Antibody mutations at a mixed hydrophobic and charged site on a DUF4019 protein

This site on a bacterial DUF4019 domain-containing protein poses a problem of mixed chemistry: an antibody Fv must cover nonpolar side chains from a helix, a loop and neighboring strands while accommodating both acidic and basic residues. Nothing here is measured, and all structures and binding effects are computed predictions.

Target: MNEHDGQVDEARAAAEAWLAWVDRGDAHEAWRRASELFRRMVSEEKWRESLERAQLPVGRAVSRTFRSGTYTTELPGAPDGEYVVLEYATTFERKRNGVETVTMQREADGEWRLSGYYIR

Starting Fv: VH: QVQLVESGGGSVQPGRSLRLSCEASGFTSRYSIMHWVRQPPGKGLEWVSSILSRYDIIAYADSVKGRFTISRDNARNSLYLQMNSLRLEDTAFYYCAKDAYRKSRRRKIYSYWGQGTLVTVSS VL: QSVLTQPPSASGTPGQRVTISCSGSSSNFEYYLLYWYQQLPGTAPKLLIYRNDNRPSGVPDRFSGSRSGTSASLAISGLRSEDEADYYCAAYNGIFTGEYVFGTGTKVTVL

Modelled complex:
Amino acid sequence: MNEHDGQVDEARAAAEAWLAWVDRGDAHEAWRRASELFRRMVSEEKWRESLERAQLPVGRAVSRTFRSGTYTTELPGAPDGEYVVLEYATTFERKRNGVETVTMQREADGEWRLSGYYIR
Amino acid sequence: QVQLVESGGGSVQPGRSLRLSCEASGFTSRYSIMHWVRQPPGKGLEWVSSILSRYDIIAYADSVKGRFTISRDNARNSLYLQMNSLRLEDTAFYYCAKDAYRKSRRRKIYSYWGQGTLVTVSS
Amino acid sequence: QSVLTQPPSASGTPGQRVTISCSGSSSNFEYYLLYWYQQLPGTAPKLLIYRNDNRPSGVPDRFSGSRSGTSASLAISGLRSEDEADYYCAAYNGIFTGEYVFGTGTKVTVL
Repeated sequence: MNEHDGQVDEARAAAEAWLAWVDRGDAHEAWRRASELFRRMVSEEKWRESLERAQLPVGRAVSRTFRSGTYTTELPGAPDGEYVVLEYATTFERKRNGVETVTMQREADGEWRLSGYYIR
Repeated sequence: QVQLVESGGGSVQPGRSLRLSCEASGFTSRYSIMHWVRQPPGKGLEWVSSILSRYDIIAYADSVKGRFTISRDNARNSLYLQMNSLRLEDTAFYYCAKDAYRKSRRRKIYSYWGQGTLVTVSS
Repeated sequence: QSVLTQPPSASGTPGQRVTISCSGSSSNFEYYLLYWYQQLPGTAPKLLIYRNDNRPSGVPDRFSGSRSGTSASLAISGLRSEDEADYYCAAYNGIFTGEYVFGTGTKVTVL
């Protein structure tokens, strides 16, 4: 039994709600709803540019299957805290076997918010 | 204890490809950052690409995006860099590096670097 | 484009303290975790400091890192002739952008 399964489930629900903004193409709301630390590390302009660059070759997400979630208090390149790193198998319009990595961070109010998003 | 050995460097013409390999021996950690870092002769260090091995988070320097691909083979404890569409400015010593983190009360890092392999791109 | 600026050189006599600064040009520099590397002539870099102020095992405590706002520093106390090398700061923005950037480098000369 993994003592963090409940936290992974909560973070996953928040991540999928957040991914809906990305799927709609609303980069502004996706950025505004990210964690405070993410917004300080990544400007909205940098976020728009990076998201556009990542999405252009692959297109829209068509379907998404949850693969794993890992709770951790330590990530290289980030301050210590509570994080869940989620991995999705995602079919995109122009890439059948894509992967989305979504990192969620628990903030002081107890909510899980985005702190990383990668397509590969 | 851990040794990193790069291979695959050489001289090539612009537009050609090379594949660099980095074999690690000794201790392996799932919680590590693996890097390719280059250094043009007589110049400073320039980061090329990284992979955070536990989560497969991959990033590239802007100068190599779309041309270079980092990958790893955990079973062989190896890191690779596929370099396509090589340019004159890609000429450099290429280092493989691994920053391994070990869980403990006081987290400790072990940092390992290879001795580099030379890539020369000339017309 | 992120740039970490260091003085091109620094010098001292044996026993002195030498400090090398590292500053970022972007407004988010203060949130990056800083690393410091030593590169002796003809060798691969060696990690001296990680996550702003931590030393890996085997690095003498006369090497120390510090962080204040938009700048970071490496201090070498009790300077020795073997400390003559190039020193690089680096910043890692791991899960946020994945970016890793090296500073411009500082050549330390022991007089």

HC and LC mark the antibody's heavy and light chains, each numbered sequentially; unprefixed residues belong to the target. Each mutant is built on, and compared with, the running best, initially the starting Fv.

1. LC Y92Q and LC G98I alter CDR-L3, where the tyrosine packs against P76 and G77 and the glycine backbone hydrogen-bonds to Y118. The mutant ranks worse and cannot be placed reliably on the target. Losing the ring or crowding the glycine's position could be responsible.

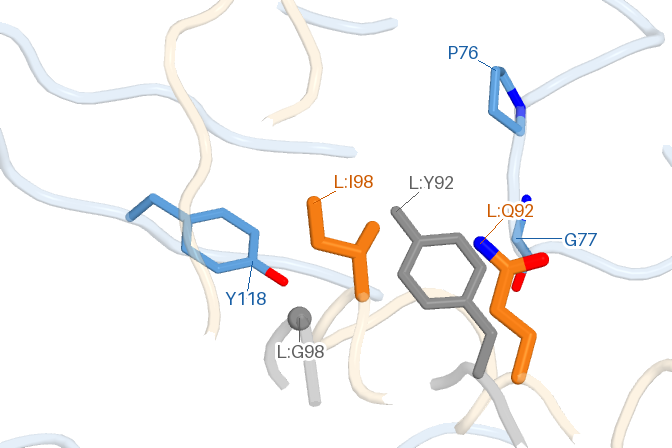
LC Y92Q and LC G98I near P76, G77 and Y118, with old side chains gray, new ones orange and target residues blue. These views use one predicted model apiece and draw its polar contacts as dashes; only those that persist from model to model count as bonds in the text.

2. HC Y31N changes a CDR-H1 residue without persistent contact; LC I95Y replaces a CDR-L3 isoleucine touching L75, A78, Y83 and S115. Predicted affinity is essentially unchanged. The new tyrosine reaches L75 and hydrogen-bonds to T103, perhaps offsetting losses such as the HC D56 salt bridge to R120.

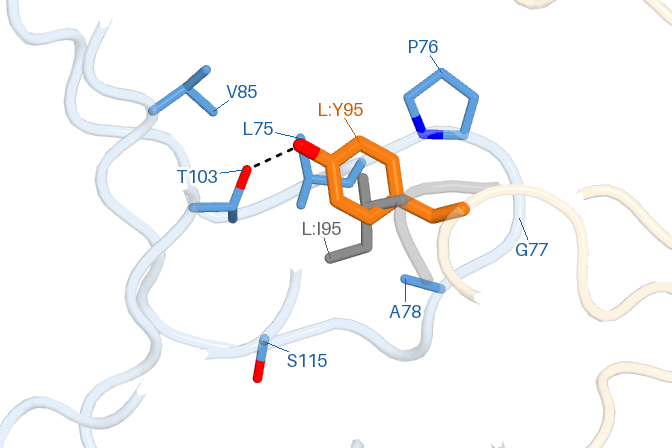
LC I95Y with L75, A78, T103 and S115.

3. LC N28L removes a CDR-L1 hydrogen bond to the M41 backbone, and LC F96S replaces a CDR-L3 ring lying against L37, F38, M41, A78 and S115. The predicted loss is large, and no dependable pose emerges. Serine probably cannot fill this hydrophobic patch, though either mutation may contribute.

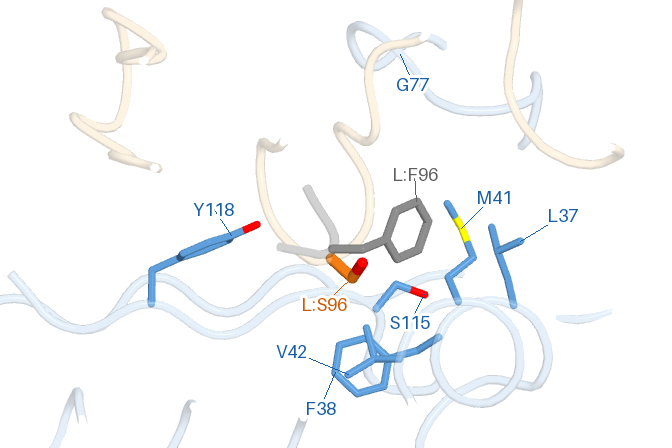
LC F96S with L37, F38 and M41.

4. LC F96D and LC T97D replace that same ring and its neighbor, both of which bond to Y118 through their backbones. This mutant is predicted to bind far more weakly, with its position uncertain. Desolvating carboxylates beside nonpolar residues is a likely cost.

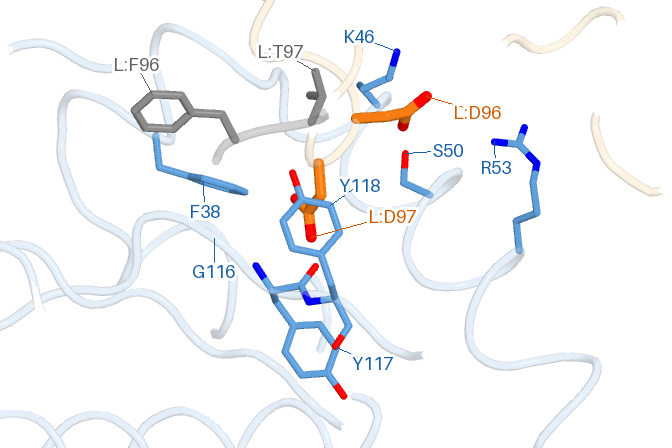
LC F96D and LC T97D, overlaid on the earlier pose, near F38, K46 and Y118.

5. HC Y55Q changes a CDR-H2 tyrosine resting on L75 and V85, while LC G98V replaces the glycine bonded to Y118. Predicted affinity is lower. The pose shifts, glutamine meets T101 instead, and valine loses the Y118 bond. Together with mutant 1, this hints that branched side chains fit poorly at LC 98.

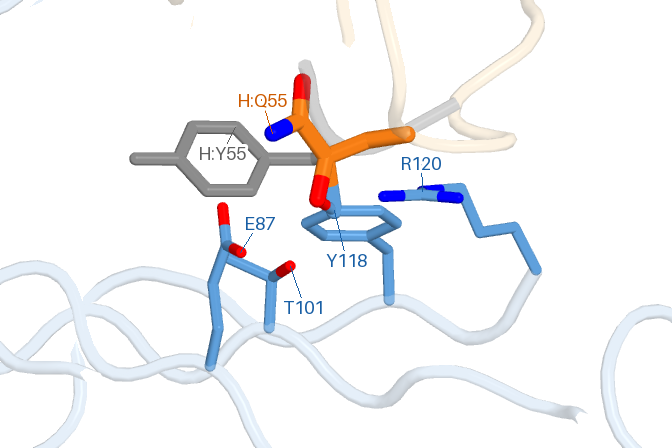
HC Y55Q near T101, Y118 and R120, with the old binder overlaid on the new pose.

6. LC N93F enlarges a CDR-L3 residue that grazes M41, and LC I95Y again replaces the isoleucine beside L75 and A78. The mutant ranks about level. Phenylalanine packs against M41, and tyrosine bonds to T103 and the G77 backbone, but LC N28 and LC T97 lose hydrogen bonds. The exchanges seem to cancel.

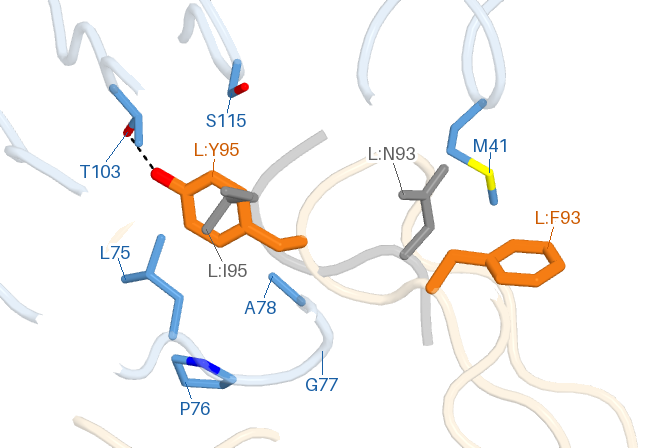
LC I95Y and LC N93F with M41, L75, G77 and T103.

7. HC I33P changes a CDR-H1 contact with P76; LC F96L changes the ring on L37, F38 and M41. The pair is predicted to weaken binding sharply and yields no trustworthy pose. Leucine may be an inadequate substitute for the ring, or proline may distort the heavy chain.

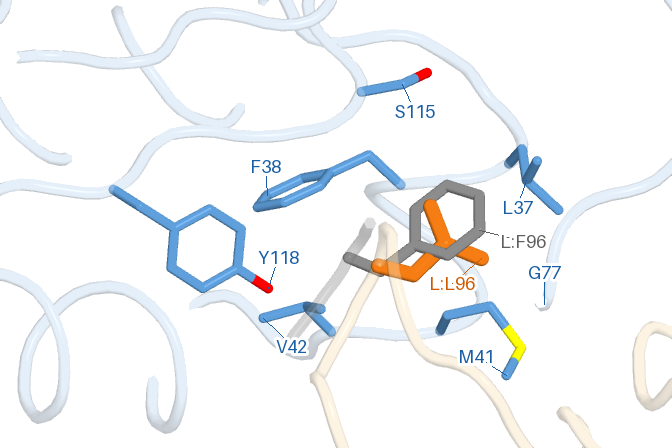
LC F96L with L37, F38 and M41.

8. HC Y101I replaces a CDR-H3 tyrosine on P76, and LC I95N replaces the isoleucine contacting L75 and A78. The result ranks far worse, with the binding mode unresolved. Since tyrosine is tolerated at LC 95, asparagine may be too small and polar, although losing the HC ring could also matter.

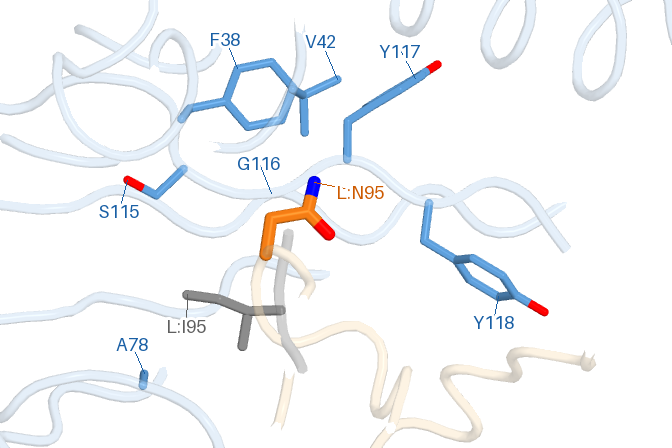
LC I95N with F38, A78, S115 and Y118.

9. HC I33H changes the contact with P76, and HC D56G removes the CDR-H2 salt bridge to R120. The mutant is predicted to bind more tightly and becomes the running best. Histidine retains P76, while glycine only brushes T101, Y118 and R120. HC Y55 and LC I95 gain contacts with P76, and HC R102 pairs with E74 as HC R107 releases D80. A closer fit around the target loop may outweigh the lost salt bridges.

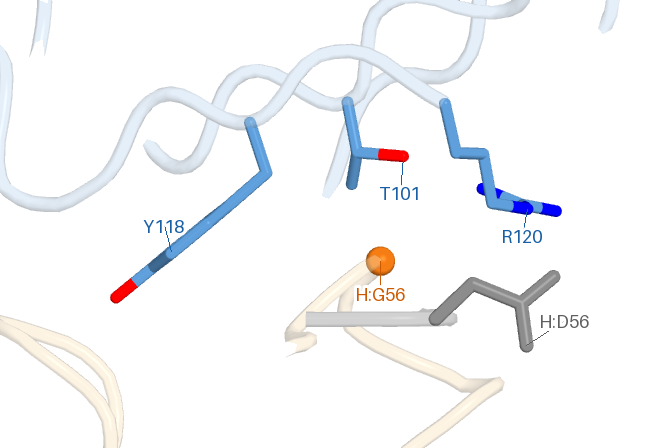
HC D56G near T101, Y118 and R120, with the old binder overlaid on the new pose.

10. HC Y55W enlarges the residue now covering L75, P76 and V85; LC E99P removes a CDR-L3 salt bridge to K46. Predicted affinity is much lower. Tryptophan reaches T70 and E87 but leaves P76, and proline makes no lasting contact. LC I95 also loses its backbone bond to P76, suggesting a disturbed fit around the target loop.

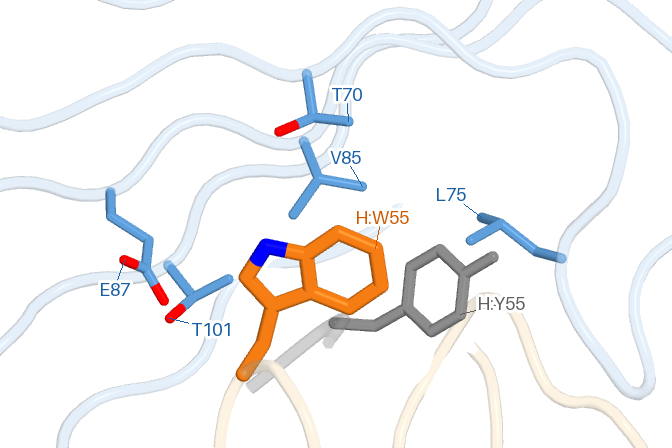
HC Y55W with T70, L75, V85 and E87, the old binder overlaid on the new pose.

11. LC F96A removes the ring from L37, F38, M41 and A78, while LC T97V changes the neighbor whose backbone bonds to Y118. A large predicted loss follows, without a credible pose. Every replacement of LC F96 fares this way, which implicates the ring, though none is tested alone.

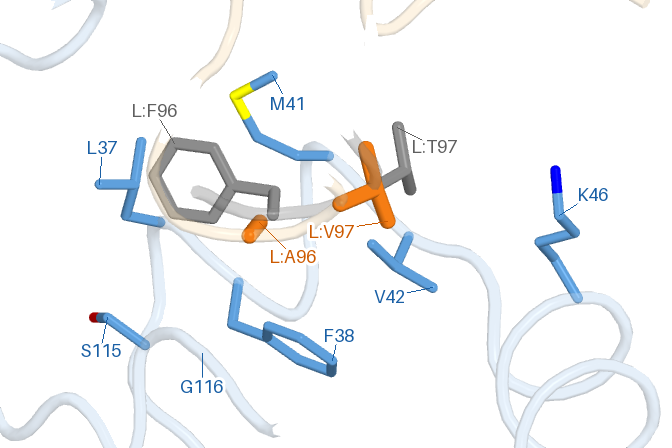
LC F96A and LC T97V near L37, F38, M41 and K46.

12. HC H33V changes the residue on P76, and LC N93L changes the one skimming M41. This mutant ranks far better, and both mutations carry forward. The new side chains make much the same contacts, while HC Y101 gains packing against L75 and P76, and LC N28 against M41. Compact valine may let neighbors settle closer, but the contacts do not fully explain the gain's size.

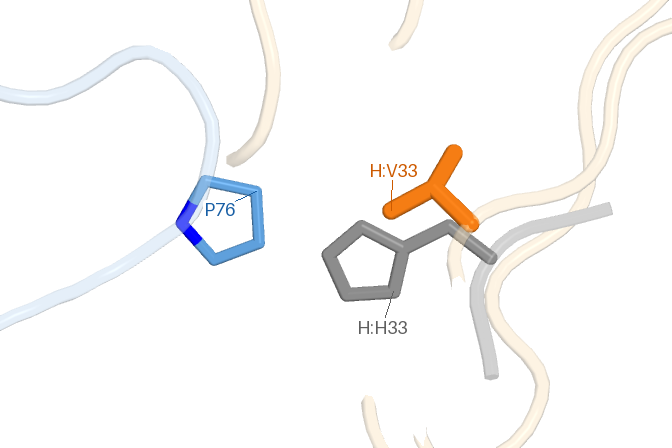
HC H33V beside P76.

13. HC L52D changes a CDR-H2 residue now only just reaching P76; HC A100P changes a CDR-H3 residue with no stable contact. The pair is predicted to strengthen binding and joins the running best. Neither residue gains contacts, but HC Y101 now hydrogen-bonds to the E74 backbone. Proline may help hold that adjacent tyrosine in place, although its effect cannot be separated from the aspartate's.

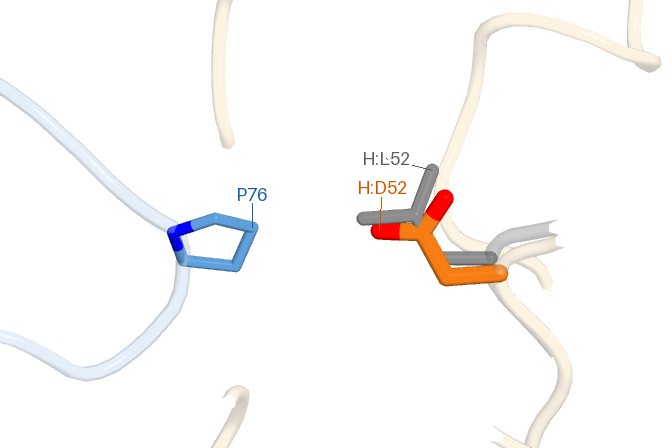
HC L52D beside P76.

14. HC Y55L replaces the ring on L75, P76 and V85, and LC Y31F removes the hydroxyl from a CDR-L1 residue against L37 and R40. Predicted affinity holds steady, so the running best stands. Both replacements keep those contacts, suggesting that nonpolar packing matters more than either hydroxyl.

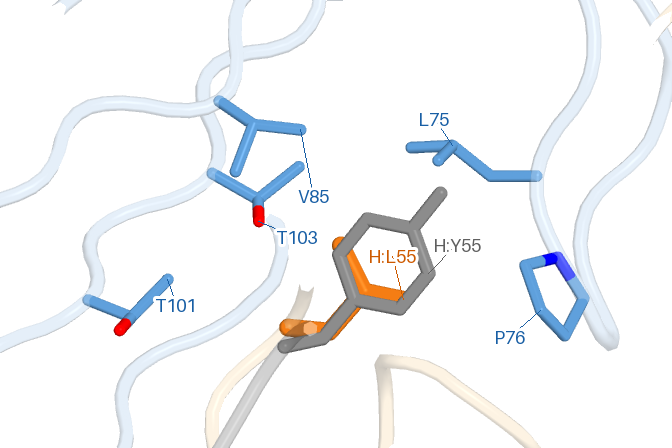
HC Y55L with L75, P76 and V85.

15. HC I57L changes a CDR-H2 residue packed against Y118, and LC G94L replaces a CDR-L3 glycine whose backbone bonds to Y118. The mutant is predicted to bind much more weakly. Both positions lose Y118, with LC L94 meeting G77 instead, and the HC R105 salt bridge to D80 disappears. New contacts with E74 apparently cannot compensate.

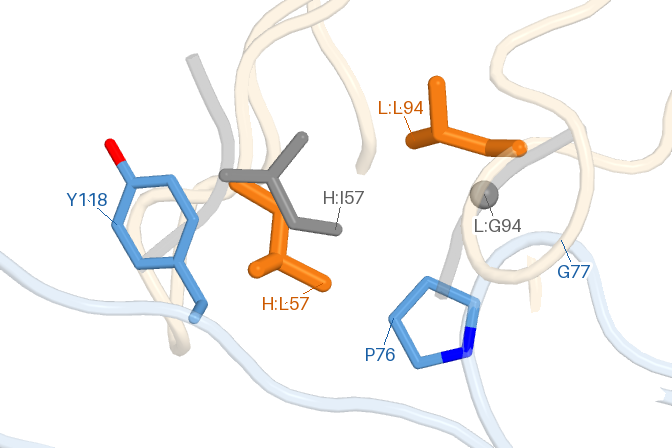
LC G94L and HC I57L with P76, G77 and Y118.

The overall best is mutant 13, which carries HC I33V, HC L52D, HC D56G, HC A100P and LC N93L. It ranks far better than the start and has a confidently modelled interface.

Final Fv: VH: QVQLVESGGGSVQPGRSLRLSCEASGFTSRYSVMHWVRQPPGKGLEWVSSIDSRYGIIAYADSVKGRFTISRDNARNSLYLQMNSLRLEDTAFYYCAKDPYRKSRRRKIYSYWGQGTLVTVSS VL: QSVLTQPPSASGTPGQRVTISCSGSSSNFEYYLLYWYQQLPGTAPKLLIYRNDNRPSGVPDRFSGSRSGTSASLAISGLRSEDEADYYCAAYLGIFTGEYVFGTGTKVTVL

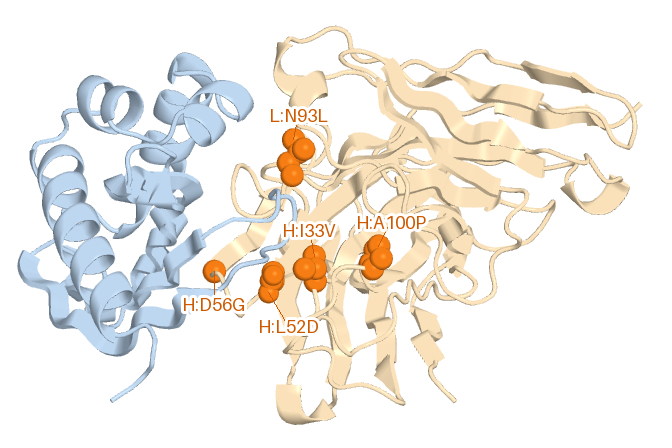
The final complex, with the target pale blue, the binder pale orange and side chains differing from the start as orange spheres.

The predictions favor nonpolar coverage of two target patches. L37, F38 and M41 appear to want phenylalanine at LC 96, flanked by CDR-L1 rings. The loop from L75 to A78 suits compact valine at HC 33, tyrosines at HC 101 and LC 92, a sizable hydrophobic residue at LC 95, and tyrosine or leucine at HC 55. Around Y118, the favored arrangement keeps isoleucine at HC 57 and glycines at LC 94 and LC 98, whose backbones supply hydrogen bonds.

The best model also pairs HC R105 and LC R51 with D80, and LC E99 with K46, whereas a salt bridge to R120 seems dispensable. The predictions discourage small or polar replacements in the hydrophobic patches, bulk at those LC glycines, and tryptophan at HC 55 combined with proline at LC 99. Because all mutations come in pairs, these individual preferences remain inferences.